Q: Which surface of the target, the Vibrio flavoprotein MioC, does the binder cover?

A: A largely hydrophobic stretch of strand and its flanking helices. The binder pairs its second strand with that strand and lays its second helix alongside. Every structure and binding effect here is computed, not measured.

Q: The target is: MIHIITGSTLGGAEYVGDHLSDLLVEQGLETTIHNQPDLADIPAQGTWLVITSTHGAGEYPDNIQPFIAALQSTPPRMSEVKFAVVGIGDSSYDTFCAAGKHAYHYLRILVAHH

The starting binder, our first template, is: RELLNLYGVRNRRVTYRLKGKGKTLLPFPMWFEDEFLEEFSPILDLLQEVYVDLAKRQGFEVESEEIEEEVEELEENQ

What does round one, with E to R at position 33 and E to D at position 39, do?

A: Binder E33 hydrogen-bonds to target Y104 and salt-bridges R108; binder E39 hydrogen-bonds to target T47 and salt-bridges K82. Predicted binding is about level, so the template stays. D39 keeps its bridge, while R33 faces a like charge, suggesting the R108 bridge is dispensable.

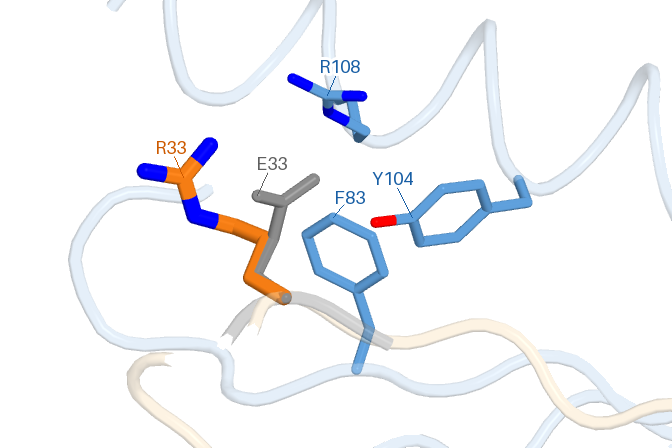
E to R at position 33 near target Y104 and R108, with old side chains gray, new ones orange and target residues blue. Here and below, any dashes link polar atoms that lie close in one sampled model; the text counts only contacts that most of the models share.

Q: Round two swaps F to L at position 36, E to L at 39, F to M at 40 and R to E at 57.

A: Both phenylalanines touch target K82 and F83, position 40 also T47 and A84; binder R57 hydrogen-bonds to target Y15. Computed binding goes down. L36 keeps its partners, but M40 shifts toward target L49, and the K82 bridge and Y15 bond vanish. Any of these could contribute.

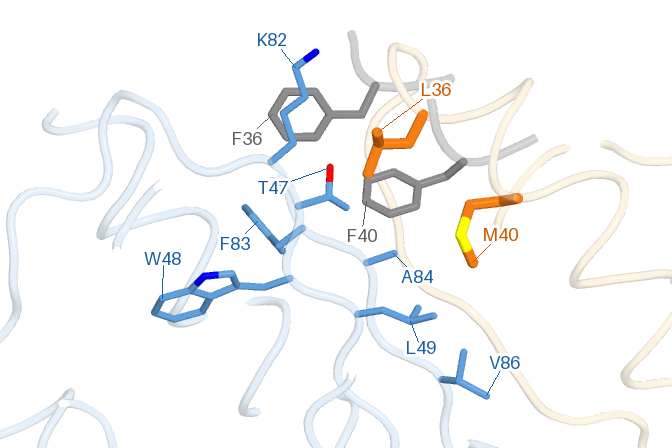
F to M at 40 and F to L at 36, near target K82, F83 and A84.

Q: What about F to R at position 40 with L to T at 46?

A: Binder F40 covers the patch around target F83, and L46 meets target L23 and L24. The predicted loss is large, with no reliable placement of the binder. Charged and polar groups probably suit these greasy spots poorly.

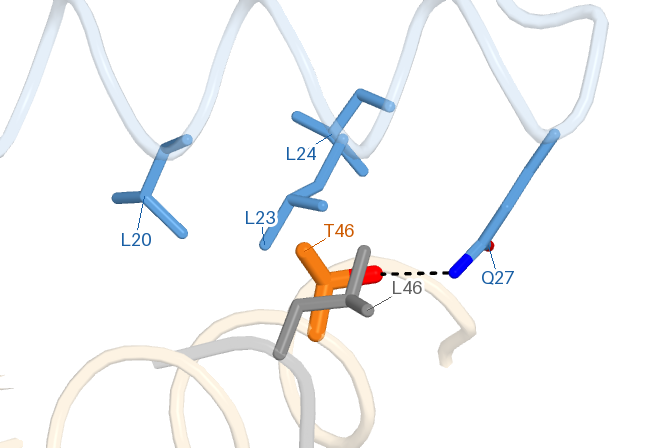
L to T at 46, near target L20, L23 and L24.

Q: And M to F at position 30, F to M at 36, L to F at 46 and E to H at 49?

A: Binder M30 touches target A84 and V86, F36 lies against K82 and F83, and positions 46 and 49 border L23. Predicted binding is much weaker and the arrangement uncertain. The added rings may crowd the interface.

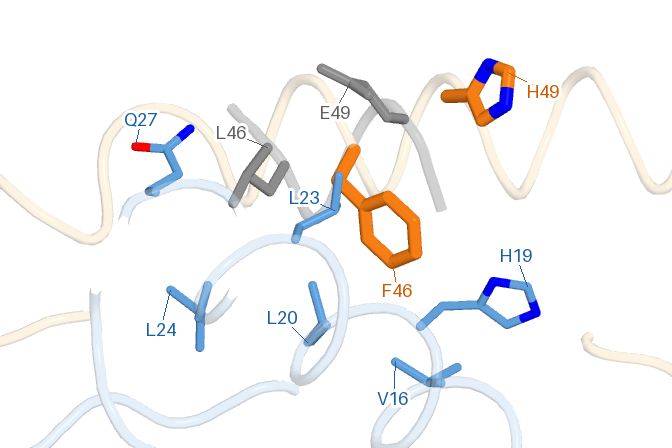
L to F at 46 and E to H at 49, near target H19, L23 and L24.

Q: Round five has L to R at position 4, L to R at 26, F to W at 32 and F to I at 36.

A: Position 4 has no steady partner; the others touch target S91, A84 and the K82–F83 pair, respectively. Computed binding goes down sharply. Without a dependable model of the complex, the cause stays open.

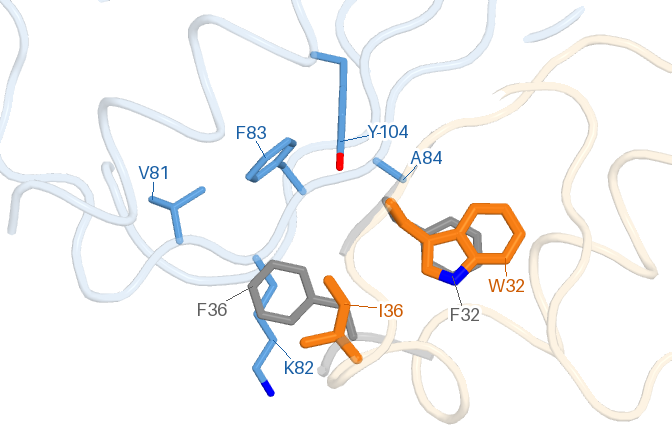
F to W at 32 and F to I at 36, near target K82, F83 and A84.

Q: Next come L to W at position 46, L to F at 47, D to E at 53 and L to M at 54.

A: The leucines meet target L23 and L24, L20 and V86, and Y15, respectively; binder D53 grazes target Y15 and H19. A large predicted loss follows, with no trustworthy pose. Two neighboring aromatics may be too bulky between the helices.

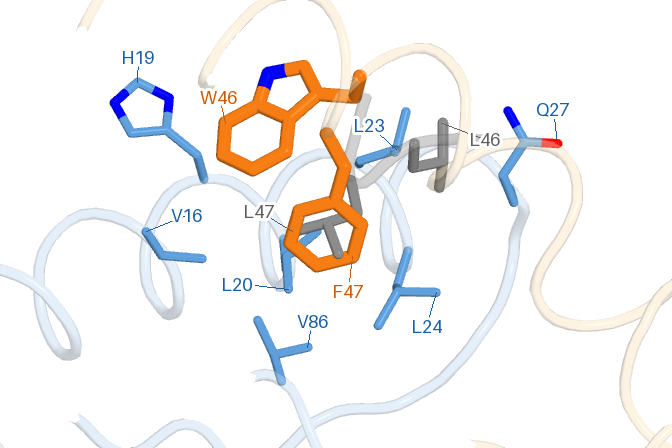
L to W at 46 and L to F at 47, near target L20, L23 and V86.

Q: How does L to F at position 46 fare with D to A at 53?

A: The leucine spans target L23 and L24; the aspartate skims Y15 and H19. Predicted binding is weaker. Binder F46 reaches only target L23, and A53 has no steady partner. The ring may fit less well than leucine.

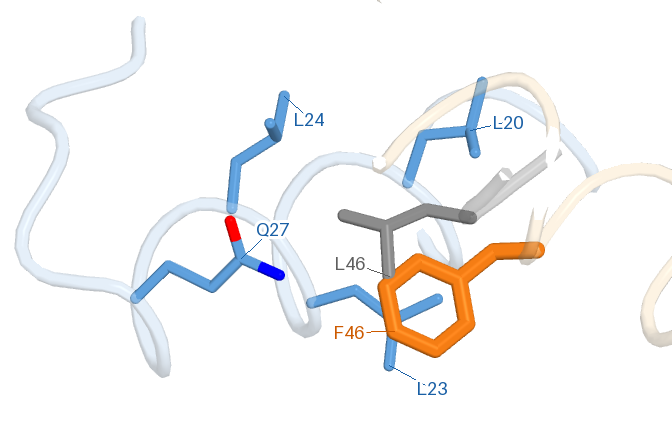
L to F at 46, near target L23 and L24.

Q: What of P to K at position 29 and E to S at 49?

A: The proline bonds backbone to backbone with target G87 and touches F96 and C97; the glutamate brushes L23. Computed binding hardly moves, leaving the template unchanged. Binder K29 retains the bond and both side-chain partners, which may explain the tolerance.

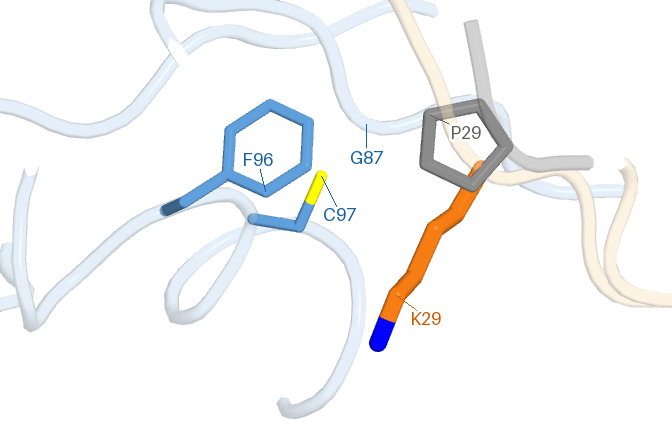
P to K at 29, near target G87, F96 and C97.

Q: Round nine brings F to R at position 28, M to L at 30, L to Q at 46 and E to M at 49.

A: Binder F28 rests on target V16 and I88, M30 on A84 and V86, and the other two by L23. The result is a predicted loss, with the binder's placement unsure. Polar groups at 28 and 46 plausibly disrupt hydrophobic packing.

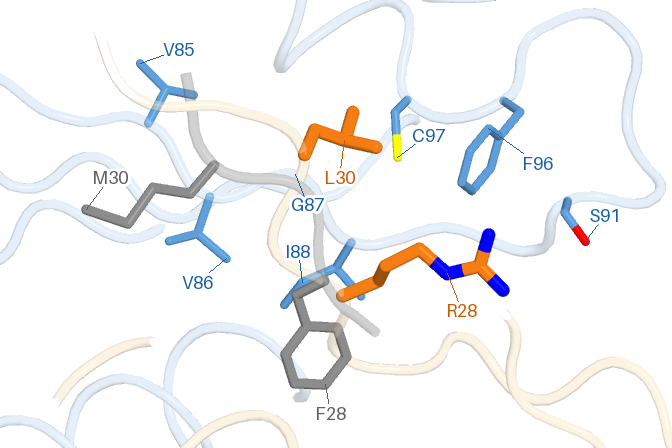
F to R at 28 and M to L at 30, near target V86 and I88.

Q: And L to Y at position 26 with E to Q at 39?

A: The leucine touches target S91; the glutamate engages T47 and K82. Predicted binding is essentially unchanged, as is the template. Binder Y26 adds a backbone hydrogen bond to target S91, and Q39 keeps the T47 bond without the salt bridge, so that charge seems optional.

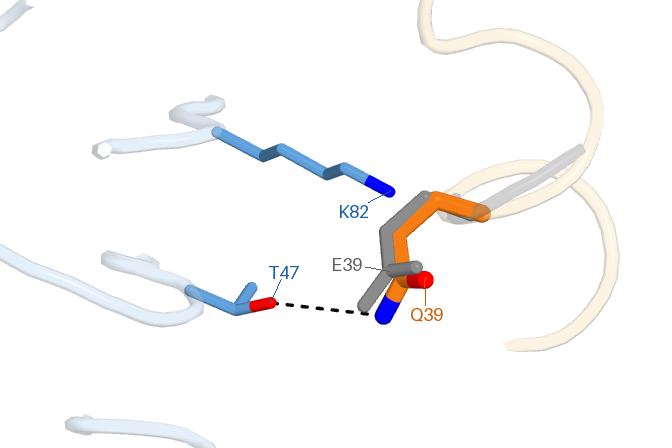
E to Q at 39, near target T47 and K82.

Q: Round eleven tries E to D at positions 33 and 49, F to D at 40 and V to I at 50.

A: The glutamates border target R108 and L23, binder F40 covers the F83 patch, and V50 nestles against target V16, H19 and L20. Computed binding goes down, and no pose is convincing. Charge at 40 is again a suspect.

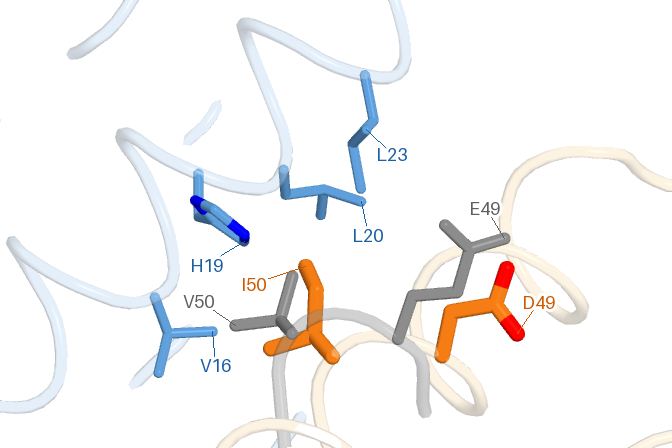
V to I at 50 and E to D at 49, near target H19, L20 and L23.

Q: What follows E to Q at position 33 and I to V at 43?

A: The glutamate engages target Y104 and R108; the isoleucine grazes I2, L20, L24 and L49. Predicted binding holds steady, and the template stands. Binder Q33 still touches target R108 and V43 meets L49, again suggesting that 33 needs no charge.

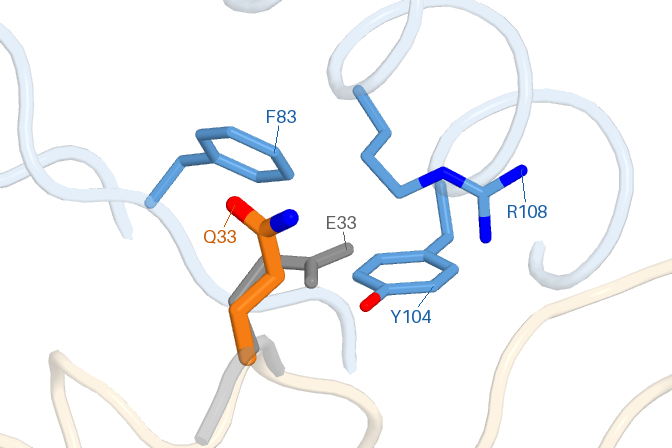
E to Q at 33, near target Y104 and R108.

Q: Now N to T at position 11, P to I at 29, M to L at 30 and D to A at 53?

A: Position 11 lacks a steady partner, 29 pairs with target G87, 30 touches A84 and V86, and 53 skims Y15 and H19. Computed binding goes up, and all four enter the template. Binder T11 hydrogen-bonds to target Y104, I29 keeps the G87 bond, L30 touches V86 and A53 meets H19. The new bond may help, but no swap is isolated, and those at 30 and 53 also appear in losing rounds.

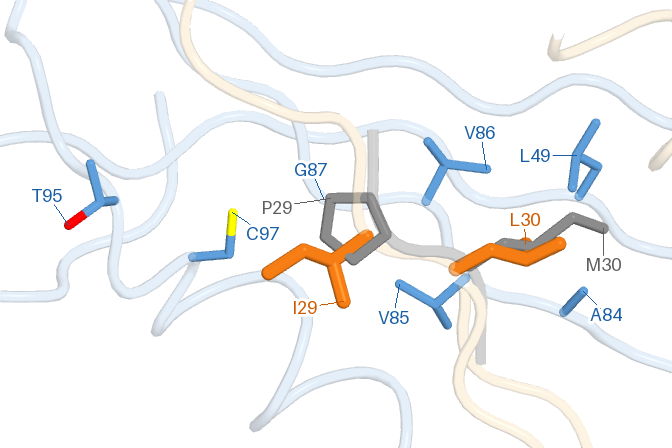
P to I at 29 and M to L at 30, near target V86, G87 and C97.

Q: Round fourteen swaps E to N at position 2, L to I at 4, E to F at 33 and R to K at 57.

A: Position 2 brushes target A112, 4 is unpartnered, 33 bridges R108 and 57 touches Y15. Predicted binding is weaker. Binder F33 reaches target F83, R108 and V111, I4 meets R108 and K57 keeps Y15, while contacts with A112 and G89 fade. This mixture gives no clear explanation.

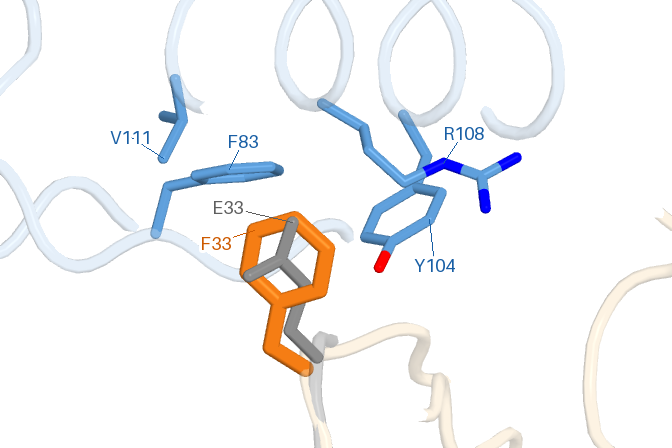
E to F at 33, near target F83, R108 and V111.

Q: What about P to V at position 27 and P to L at 42?

A: The first proline grazes target G87, I88 and G89; the second has no steady partner. There is a large predicted gain, and both join the template. Binder V27 bonds backbone to backbone with target G89 and touches F96, while L42 meets Q27. Proline lacks an amide hydrogen, so replacing it probably extends strand pairing at 27 and may steady the helix at 42; their shares are unknown.

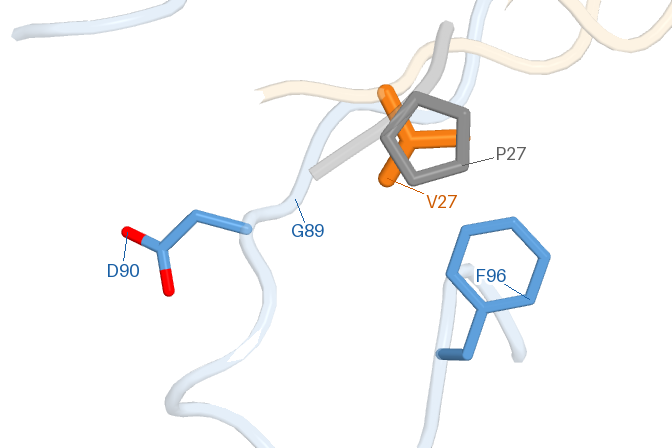
P to V at 27, near target G89, D90 and F96.

Q: And W to F at position 31, E to G at 33, E to K at 39 and L to P at 46?

A: Binder W31 pairs with target V85 and touches G100, K101 and Y104; the glutamates bridge R108 and K82; L46 spans target L20, L23 and L24. Computed binding goes down. Binder F31 keeps its partners, but both bridges go, P46 reaches only target L23, and F40 loses much of its patch. Proline may distort the helix.

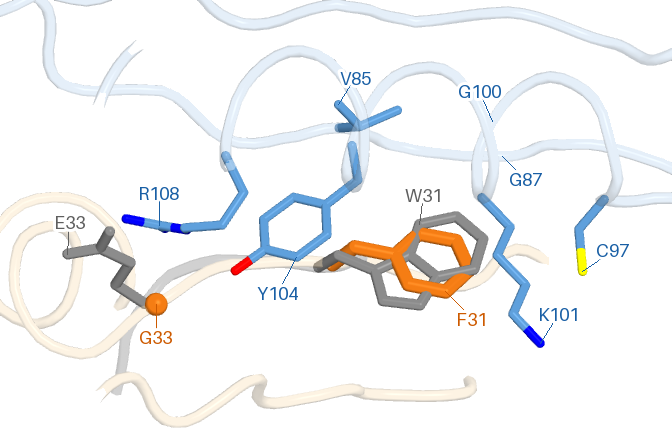
W to F at 31 and E to G at 33, near target V85, Y104 and R108.

Q: Which design is best overall?

A: Round fifteen's, which includes round thirteen's swaps and has much stronger predicted binding than the start: RELLNLYGVRTRRVTYRLKGKGKTLLVFILWFEDEFLEEFSLILDLLQEVYVALAKRQGFEVESEEIEEEVEELEENQ

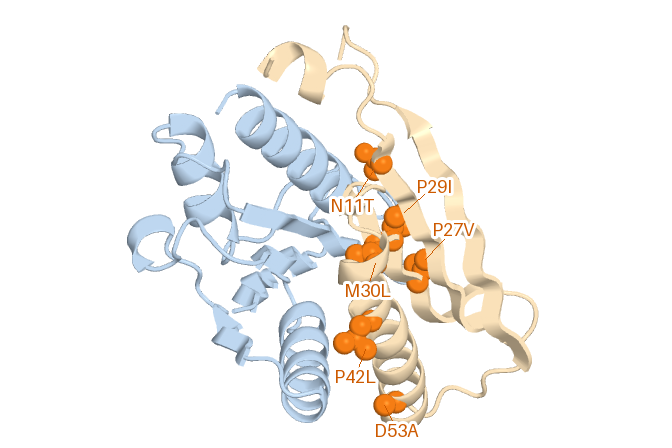
The whole final complex, target pale blue and binder pale orange, with side chains changed from the start as orange spheres.

Q: What does this target want from a binder?

A: The predictions favor a strand whose positions 27, 29 and 31 pair with the backbone of target G89, G87 and V85, carrying hydrophobic side chains such as valine, isoleucine and tryptophan. They favor phenylalanine at 40 by target F83, and aliphatic residues at 46, 47 and 50 against the target helix bearing L20. Threonine at 11 and leucine at 42 accompany predicted gains, while the salt bridges at 33 and 39 look negotiable. Though every round combines swaps, the pattern argues against charge at 40, aromatic or polar residues at 46, and proline at 27 or within the binding helix.